# Designing a minibinder for an S-adenosyl methyltransferase

The target is an S-adenosyl methyltransferase from Actinomycetes.

Target sequence: MLDFDRPVAVLAVALLHFLPDTARPIETIARLRNSLASGSYLAISHAGNEGPPDQMAAALELYRRTPTPMVLRSRTEIAAFLAGFELVEPGLVYLSQWRPDPDDIVEVRDFDGYVGIGRVAR

Starting minibinder: SIAILVRMIAFLLKENPKFSEEYRKRLKEVEEEYRKTGDVSALVSFLKSLVEDYYKSGEAFVLVIVFDAELGEELKELAEEMIKLFKKYQ

The two are predicted to dock like this:
């Protein structure tokens, strides 16, 4: 068991899109949020539903017959996982926009999905 | 997906000033190795080091990883190892 008496960073990268709404993933994250000590973080990434239709269909088909089919979500739905957290700049953005190295050339690609970090305020 | 994980970890390490610049340097090396080879072994070893150092030093910041099922089984064992390590120090 993790020790929530101290600040922790929880990383849920490319995980939440395998949790269907029937598993109540937003409620689960809200319960986790309430258990986290001040100064804790939640970092997420999640597949968006705004990419090219053929690429999205291919991704869904890859996981269709598995025990954990993939669920694509809108930006608004993904933001709900971070509700109650203080969003770390730049907020919920495309993967390519998350704090790139200063020397990087940044391309905005909406088909890569979203990433964001929330902090439990004091 | 691995690249963004590494970038997010780099941010979190910067937020905790007690982690040395050496950890941030090691993370960059781990990222480069993954780009060249596709092998996550160095990343797994690095993450185990972070968890162990937290328990040894008593730092206020703990890195908890809930793994990316999209990467298959490669990171599942790290998650199980980390749960075991945290139980040991409870």
């Amino acid at each position: 068991m993790l020790d929530f008496d101290r600040p922790v960073a929880v990383l849920a990268v490319a995980l939440l899109h395998f949790l269907p709404d029937t598993a109540r993933p937003i409620e689960t994250i809200a319960r986790l949020r309430n258990s986290l000590a001040s100064g804790s973080y939640l970092a997420i990434s999640h597949a968006g539903n705004e990419g090219p239709p053929d690429q999205m269909a291919a991704a869904l088909e890859l996981y269709r017959r598995t025990p954990t089919p993939m669920v694509l979500r809108s930006r608004t739905e993904i933001a709900a996982f971070l509700a109650g957290f203080e969003l770390v700049e730049p907020g919920l953005v495309y993967l390519s926009q998350w704090r790139p190295d200063p020397d990087d050339i940044v391309e905005v690609r909406d088909f890569d999905g979203y990433v964001g970090i929330g902090r439990v305020a004091r | 997906s691995i690249a963004i994980l590494v970038r997010m970890i780099a941010f979190l390490l910067k937020e905790n000033p007690k982690f040395s610049e050496e950890y941030r340097k090691r993370l960059k090396e781990v990222e480069e190795e993954y780009r060249k080879t596709g092998d996550v072994s160095a990343l797994v070893s690095f993450l185990k080091s972070l968890v162990e150092d937290y328990y040894k030093s008593g730092e206020a910041f703990v890195l908890v990883i809930v793994f990316d099922a999209e990467l298959g089984e490669e990171l599942k064992e790290l998650a199980e190892e980390m749960i075991k390590l945290f139980k040991k120090y409870q």

All structures and binding outcomes here come from computer prediction, and none has been tested by experiment.

## 1. A60F/F61I/E70V

Q: In the starting design, our first template, Ala60 grazes target Arg6 and Pro7, Phe61 rests on target Ala9 and Tyr41, and Glu70 meets target Phe18. Do these changes favour or disfavour predicted binding?

A: They do neither, so the template stays. Ile61 shifts to target Val8, while Phe60 and Val70 hardly reach the target. A hydrogen bond gained by binder Arg7 may offset one lost by binder Glu15.

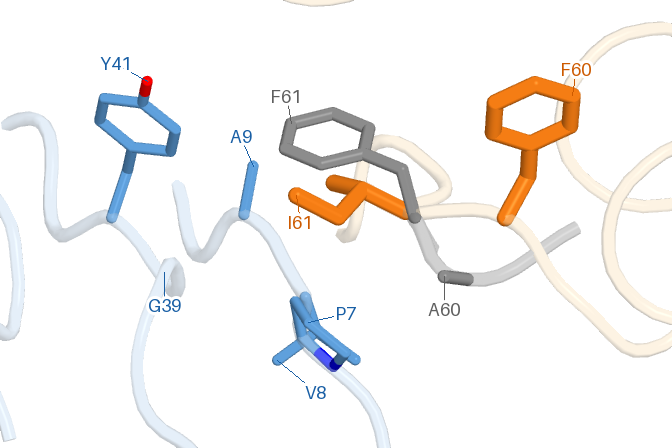
F61I and A60F near target Pro7, Val8, Ala9 and Tyr41, with old side chains gray, new ones orange and target residues blue. Dashes in these pictures mark polar contacts in a single prediction; the text counts only contacts that most of the models share.

## 2. R35K/I65L/A69P

Q: Binder Arg35 has no lasting target contact, Ile65 brushes target Leu11, and Ala69 lies against target Phe18. Can this mutant be expected to benefit engagement?

A: Yes, it is predicted to be beneficial and becomes the template. Pro69 sits on target Tyr63, while positions 35 and 65 behave as before. Binder Tyr54, Tyr55 and Leu85 gain contacts with the target's N-terminus, which may explain the improvement.

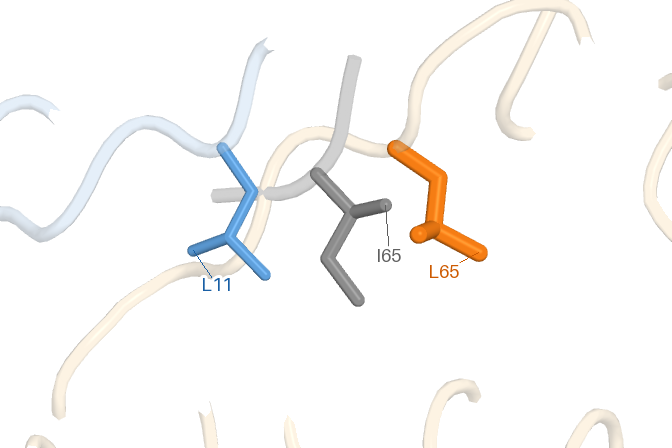
I65L beside target Leu11.

## 3. I9V/F11L/Y55E

Q: Binder Ile9 touches target Leu11, Phe11 nestles against target Val88, Arg99 and Ile117, and Tyr55 meets target Met1. Does the mutant gain or lose predicted affinity?

A: It loses predicted affinity and has no reliable placement on the target. All three changes remove nonpolar surface, which probably weakens packing.

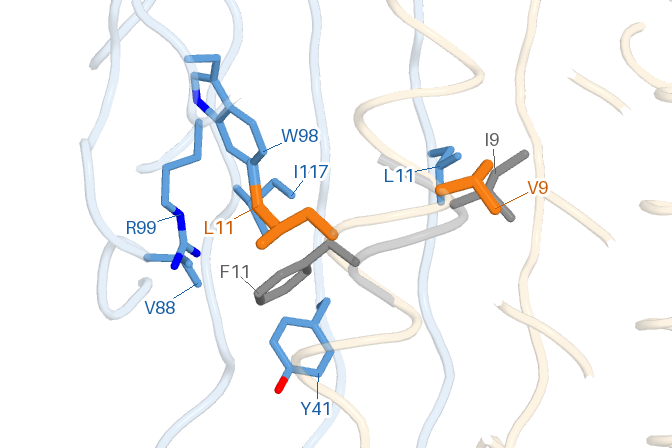
F11L and I9V near target Leu11, Val88, Arg99 and Ile117.

## 4. R7Q/F67M

Q: Binder Arg7 touches target Pro100 and forms a salt bridge with target Asp104, while Phe67 leans on target Leu15. How do these changes affect modelled binding?

A: They disfavour it, leaving the binding mode uncertain. Neutral glutamine cannot keep the salt bridge, a plausible cost, though F67M may contribute.

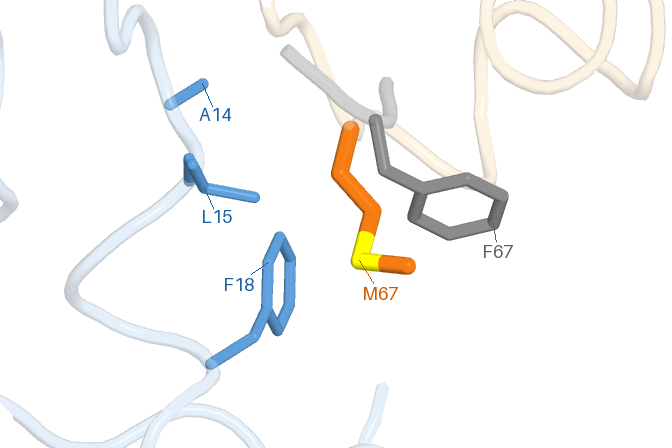
F67M beside target Ala14, Leu15 and Phe18.

## 5. Y54L/V66I

Q: Binder Tyr54 lies on target Arg6 and hydrogen-bonds to the backbone of target Asp3. Val66 skims target Leu11 and Val13. Is this pair predicted to be beneficial?

A: No, it is detrimental in the model, which finds no dependable arrangement. Leucine lacks tyrosine's hydroxyl, so the lost hydrogen bond is one suspect.

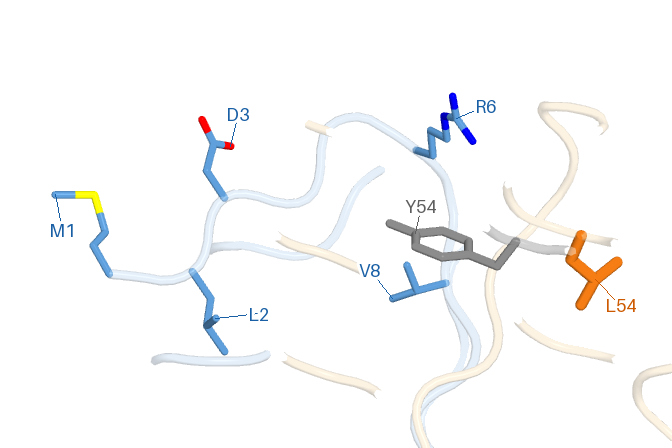
Y54L near target Asp3 and Arg6.

## 6. V66L/E81L

Q: Binder Val66 lightly touches target Leu11 and Val13, as Glu81 does target Met1. Does predicted affinity rise or fall with leucine at both positions?

A: It falls, again without a trustworthy complex. Both mutants that enlarge Val66 fare worse, hinting at limited room, but each carries a second change.

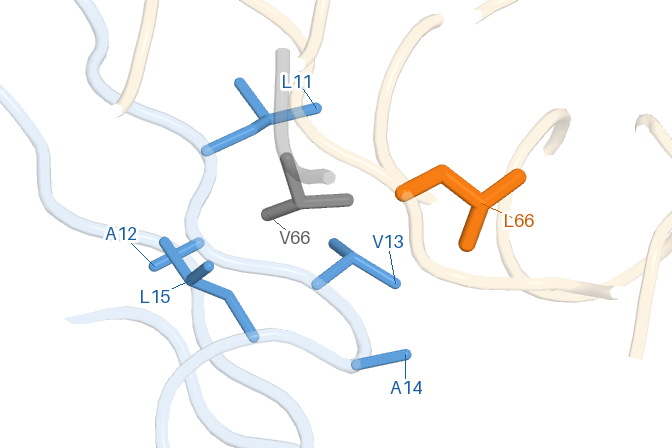
V66L beside target Leu11 and Val13.

## 7. A60L/F61Q/L63V/I83F

Q: Binder Ala60 grazes target Pro7, and Phe61 covers target Pro7, Val8, Ala9 and Tyr41. Leu63 brushes target Ala9 and Leu11, while Ile83 has no steady partner. Does this set favour or disfavour predicted binding?

A: It strongly favours predicted binding, and the mutant becomes the template. Leu60 packs along target Pro7, Val8 and Ala9. The Gln61 side chain hydrogen-bonds to the backbone of target Asp3, Arg6 and Pro7, while the main chain of Gln61 and Val63 pairs with target Pro7, Ala9 and Leu11. Phe83 makes no stable contact.

Glutamine's amide can both donate and accept hydrogen bonds, which suits an exposed loop backbone, and valine suits a β-strand. Together the changes probably secure the strand pairing.

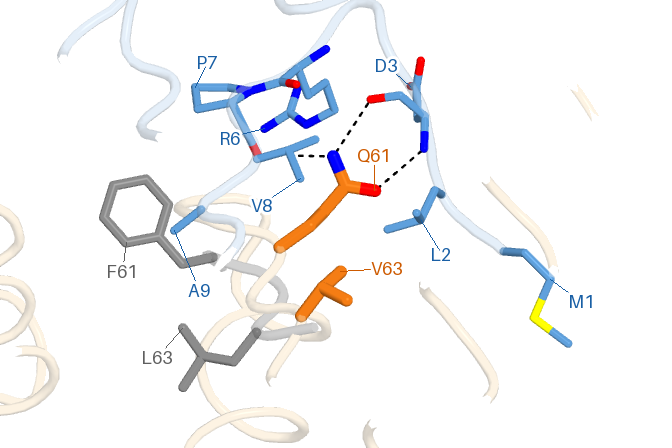
F61Q and L63V near target Leu2, Asp3, Arg6, Pro7 and Ala9.

## 8. V62I/F67D

Q: Binder Val62 skims target Ala9 and Leu11. Phe67 touches target Leu15 and Phe18 and shares a backbone hydrogen bond with target Val13. Should we expect these changes to be beneficial?

A: Yes, predicted binding improves, and this is the new template. Ile62 remains a light contact, and Asp67 keeps only target Phe18. However, binder Phe83 now reaches target Leu15, Leu65 meets target Ala12, and Glu81 bonds to the backbone of target Leu2. Removing the ring at 67 may let the binder's last helix settle closer.

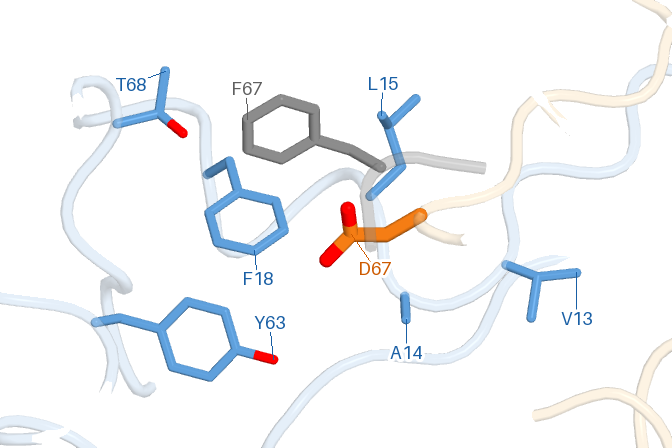
F67D beside target Val13, Leu15 and Phe18.

## 9. L12F/E31G/E32D/F86R

Q: Binder Leu12 fits against target Ala9, Leu11 and Tyr41, and Phe86 against target Thr28, Ile29 and Leu32. Glu31 sits near the like-charged target Asp104, and Glu32 has no steady contact. Does the mutant gain or lose predicted affinity?

A: It loses a great deal of predicted affinity. Phe12 adds target Ile117, but binder Ile9 and Glu15 lose packing. Arg86 leaves the largely nonpolar patch for target Met1, and Gly31 and Asp32 only graze target Ile105. Crowding at 12, charge at 86 and a helix-weakening glycine could each outweigh any relief of repulsion.

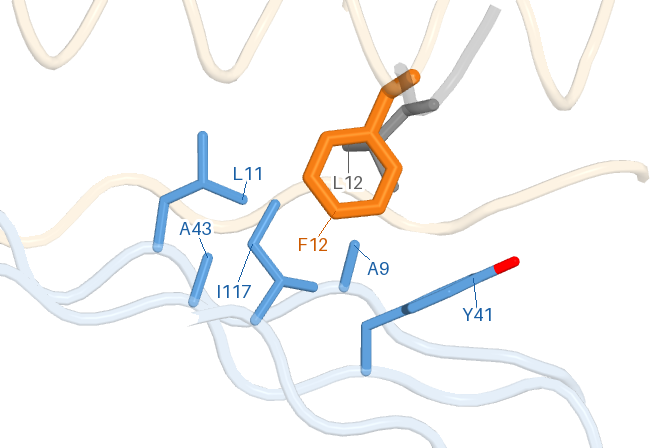
L12F among target Ala9, Leu11, Tyr41 and Ile117.

## 10. K14E/L85E

Q: Binder Lys14 has no regular partner, and Leu85 rests on target Phe4. Do two glutamates favour or disfavour modelled binding?

A: They do neither, and the template is kept. Glu14 forms a salt bridge with target Arg99, and Glu85 still touches target Phe4. The bridge may compensate for a poorer match to that ring.

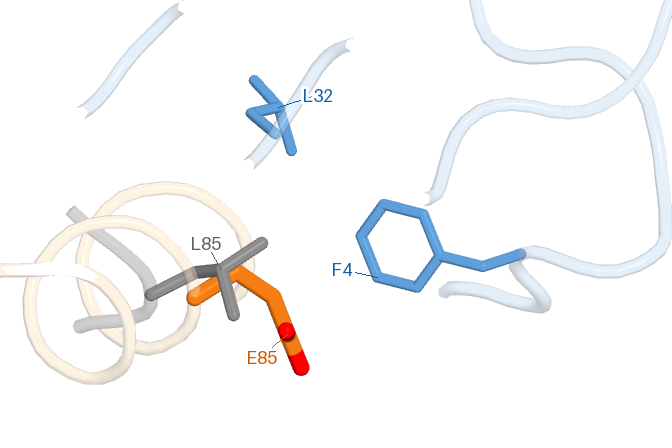
L85E near target Phe4 and Leu32.

## 11. L85E/Y89N

Q: Binder Leu85 touches target Phe4, while Tyr89 lies across target Thr28, Arg31 and Leu32. Is this mutant predicted to benefit engagement?

A: No, it is predicted to be detrimental. Glu85 moves to target Met1 and Leu2, and Asn89 to target Leu2 and Phe4. Since L85E was tolerated alongside K14E, losing tyrosine's broad contact with the target helix is a likely cost.

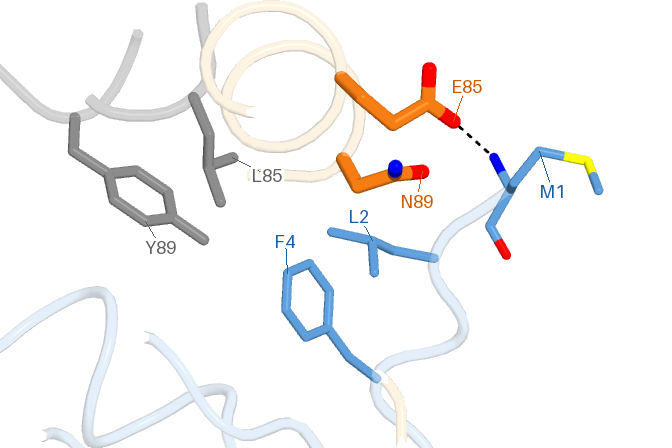
Y89N and L85E near target Met1, Leu2 and Phe4, with the old binder overlaid on the new pose.

## 12. V51Q/L85E

Q: Binder Val51 makes no sustained target contact, and Leu85 sits on target Phe4. Does predicted affinity rise or fall?

A: It falls. Gln51 also lacks a partner, Glu85 merely brushes target Met1 and Leu2, and binder Met82 and Phe86 each lose packing on the target helix. L85E may be costly without K14E, or V51Q may disturb the binder's own fold.

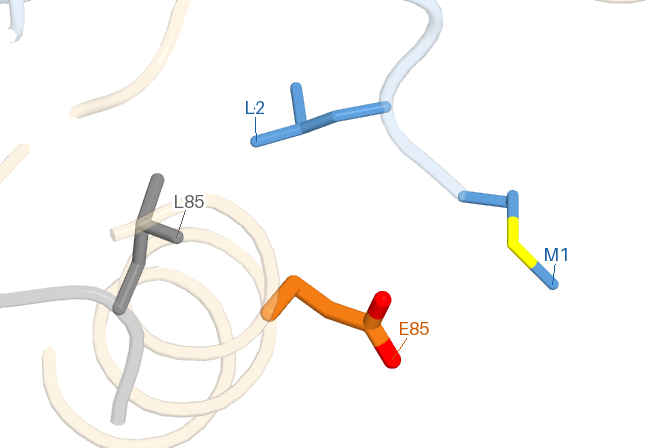
L85E near target Met1 and Leu2, with the old binder overlaid on the new pose.

## 13. Q61F/I62V

Q: Binder Gln61 hydrogen-bonds to the backbone of target Asp3, Arg6 and Pro7, while Ile62 grazes target Ala9 and Leu11. Does restoring the starting residues favour or disfavour predicted binding?

A: It strongly disfavours predicted binding. Phe61 keeps the main-chain pairing and touches target Leu2, Arg6 and Val8, but its ring cannot replace the amide's hydrogen bonds. That is the likeliest cause, since Val62 gives up only a faint contact.

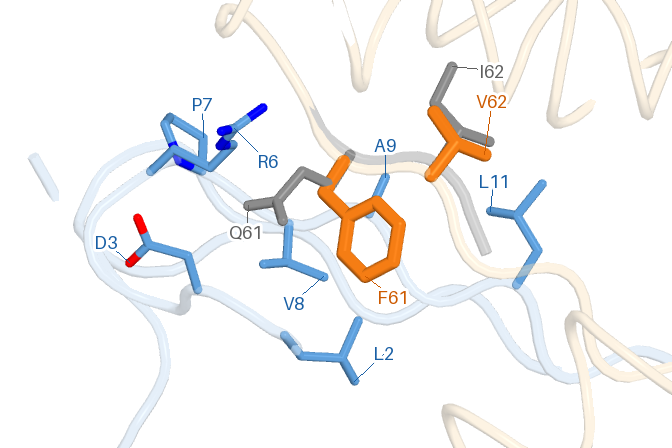
Q61F and I62V near target Asp3, Arg6, Pro7 and Ala9.

## 14. S1F/E59F

Q: Binder Ser1 just reaches target Val13, and Glu59 just reaches target Pro7. Can phenylalanine at both be expected to help?

A: No, it is highly detrimental in the prediction. Phe1 packs against target Val13 and Phe59 stays marginal, while binder Leu65, Glu81 and Phe83 lose interactions. The local contacts do not explain so large a drop.

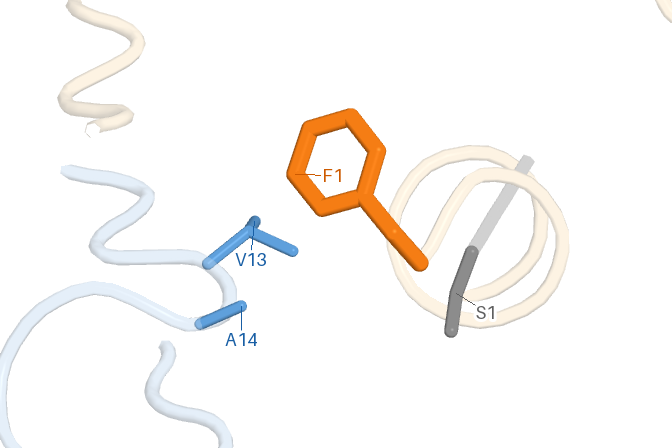
S1F beside target Val13 and Ala14.

## 15. R7N/L65M/E81R/Q90S

Q: Binder Arg7 bonds to the backbone of target Leu95 and Trp98 and touches target Pro100. Leu65 packs against target Ala12 and Leu15, Glu81 holds target Met1 and Leu2, and Gln90 skims target Ala23, Arg24 and Thr28. Does the mutant gain or lose predicted affinity?

A: It loses predicted affinity. Of those partners, Asn7 keeps only Trp98, and Met65 loses Ala12 while preserving strand pairing. Arg81 and Ser90 make only glancing contact. Several small losses probably add up, including the shorter reach at 7.

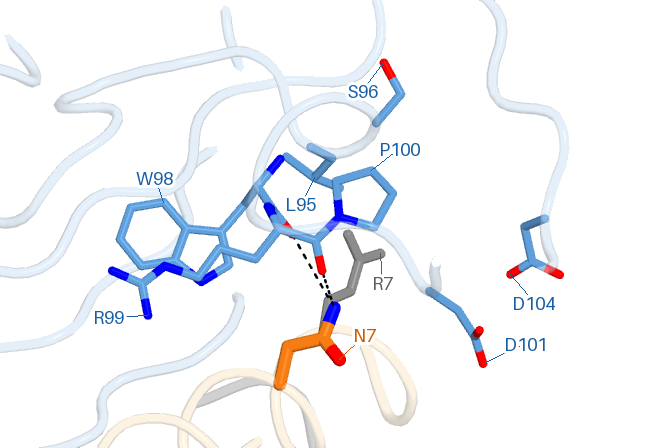
R7N near target Leu95, Trp98 and Pro100.

## 16. R7E/M8R/E31R/L85V

Q: Binder Arg7 engages target Leu95, Trp98 and Pro100, and Met8 nestles among target Leu11, Val13, Ala43 and Ile44. Glu31 neighbours target Asp104, and Leu85 touches target Phe4. How do these changes affect modelled binding?

A: They disfavour it severely, and no credible complex emerges. Arg8 would bury a charge on a hydrophobic surface, and Glu7 cannot donate arginine's hydrogen bonds. Either could mask any benefit from E31R.

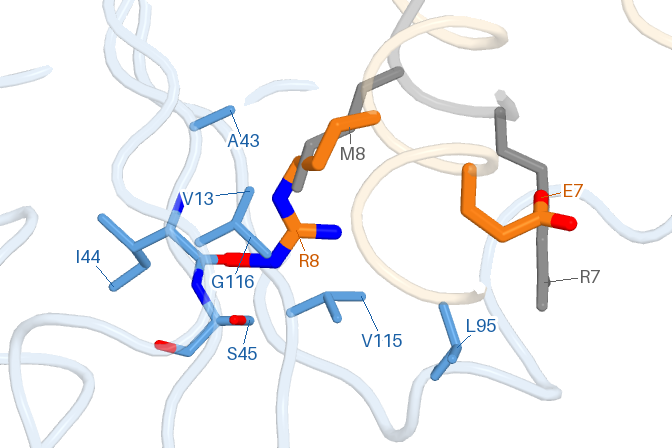
M8R and R7E near target Val13, Ala43, Ile44 and Leu95.

## 17. E81D/M82L

Q: Binder Glu81 touches target Met1 and Leu2, bonding to the latter's backbone, and Met82 rests on target Leu32. Is this conservative pair predicted to be beneficial?

A: No, it is predicted to be detrimental. Asp81 bonds to both backbones and Leu82 adds target Val10, yet binder Leu65, Phe83 and Tyr89 lose packing. The shorter side chains may draw the helix away from its best fit.

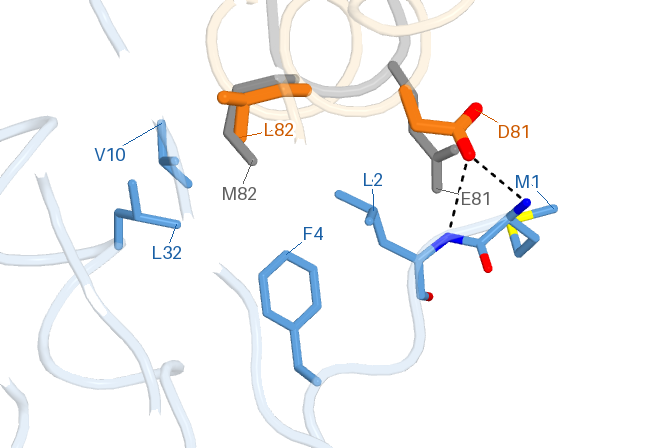
M82L and E81D near target Met1, Leu2, Val10 and Leu32.

## 18. Q61F/D67F/E81D/M82F

Q: Binder Gln61 and Glu81 hydrogen-bond to the target's N-terminal backbone, Asp67 touches target Phe18, and Met82 touches target Leu32. Does predicted affinity rise or fall?

A: It falls. Phe67 regains target Val13 and Leu15, and Phe82 moves to target Leu15, Leu16 and Leu19. But Phe61 and Asp81 make no side-chain hydrogen bonds to the target, and binder Phe86 slips off target Ile29 and Leu32. The extra aromatic packing apparently cannot repay these losses.

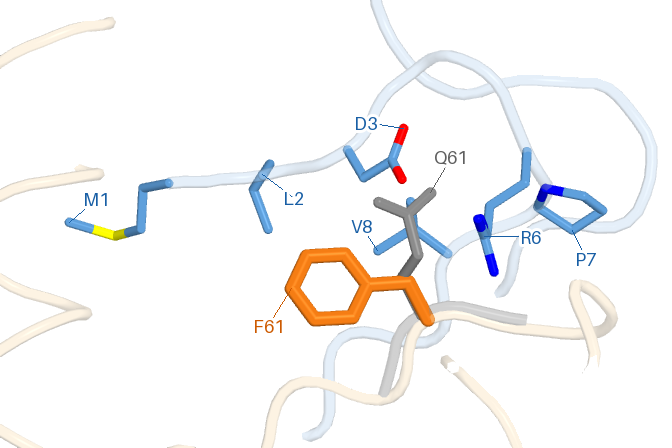
Q61F beside target Asp3, Arg6, Pro7 and Val8.

## 19. S1T/L12W/D67A

Q: Binder Ser1 brushes target Val13, Leu12 sits on target Ala9, Leu11 and Tyr41, and Asp67 meets target Phe18. Does this set favour or disfavour predicted binding?

A: It strongly disfavours predicted binding. Thr1 stays peripheral, Trp12 adds target Ala43 and Ala67 adds target Leu15, but binder Arg7, Met8 and Ile9 each lose a contact. As with L12F, a large ring may lever the first helix out of place.

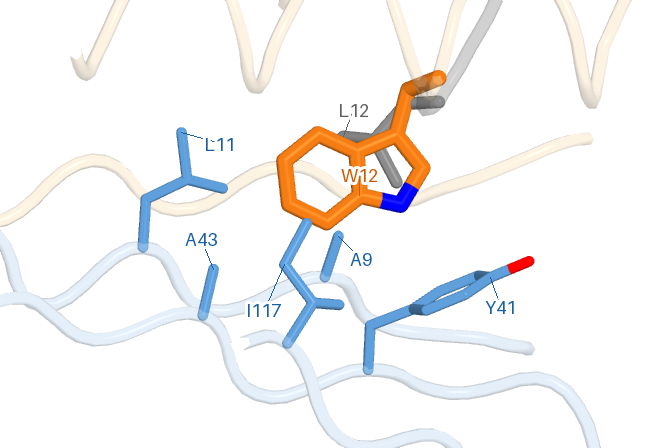
L12W among target Ala9, Leu11, Tyr41 and Ala43.

## What this target wants

The best design is mutant 8, which carries R35K/A60L/F61Q/V62I/L63V/I65L/F67D/A69P/I83F. It is predicted to bind far better than the start, with a confidently modelled interface.

Final sequence: SIAILVRMIAFLLKENPKFSEEYRKRLKEVEEEYKKTGDVSALVSFLKSLVEDYYKSGELQIVVLVDDPELGEELKELAEEMFKLFKKYQ

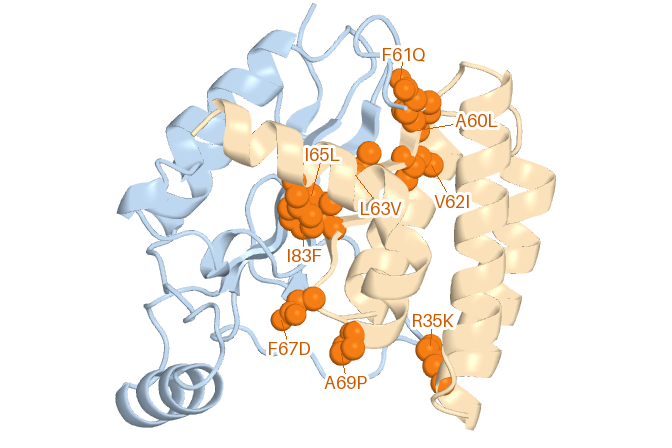
The final complex, with the target pale blue, the binder pale orange and side chains that differ from the start as orange spheres.

The predictions favour a binder strand that pairs with the target backbone from Pro7 to Val13, through Gln61, Val63 and Leu65, with Leu60 packing alongside. The best-supported side chain is glutamine at 61, whose amide grips the target's N-terminal loop.

On the binder's first helix, they favour nonpolar Ile4, Leu5, Met8, Ile9, Phe11 and Leu12 against the target's sheet and nearby residues, with a long hydrogen-bond donor, Arg7, reaching the backbone of target Leu95 and Trp98. On the last helix, they favour Glu81 bonding to target Leu2, Leu85 on target Phe4, Phe83 on target Leu15, and Met82, Phe86 and Tyr89 around target Leu32.

Because every mutant combines changes, the warnings are inferences. The predictions argue against aromatic rings at binder positions 12 and 61, positive charge at 8 and 86, and shorter side chains at 7 and 89. They also discourage any new contact that comes at the cost of the packing around it.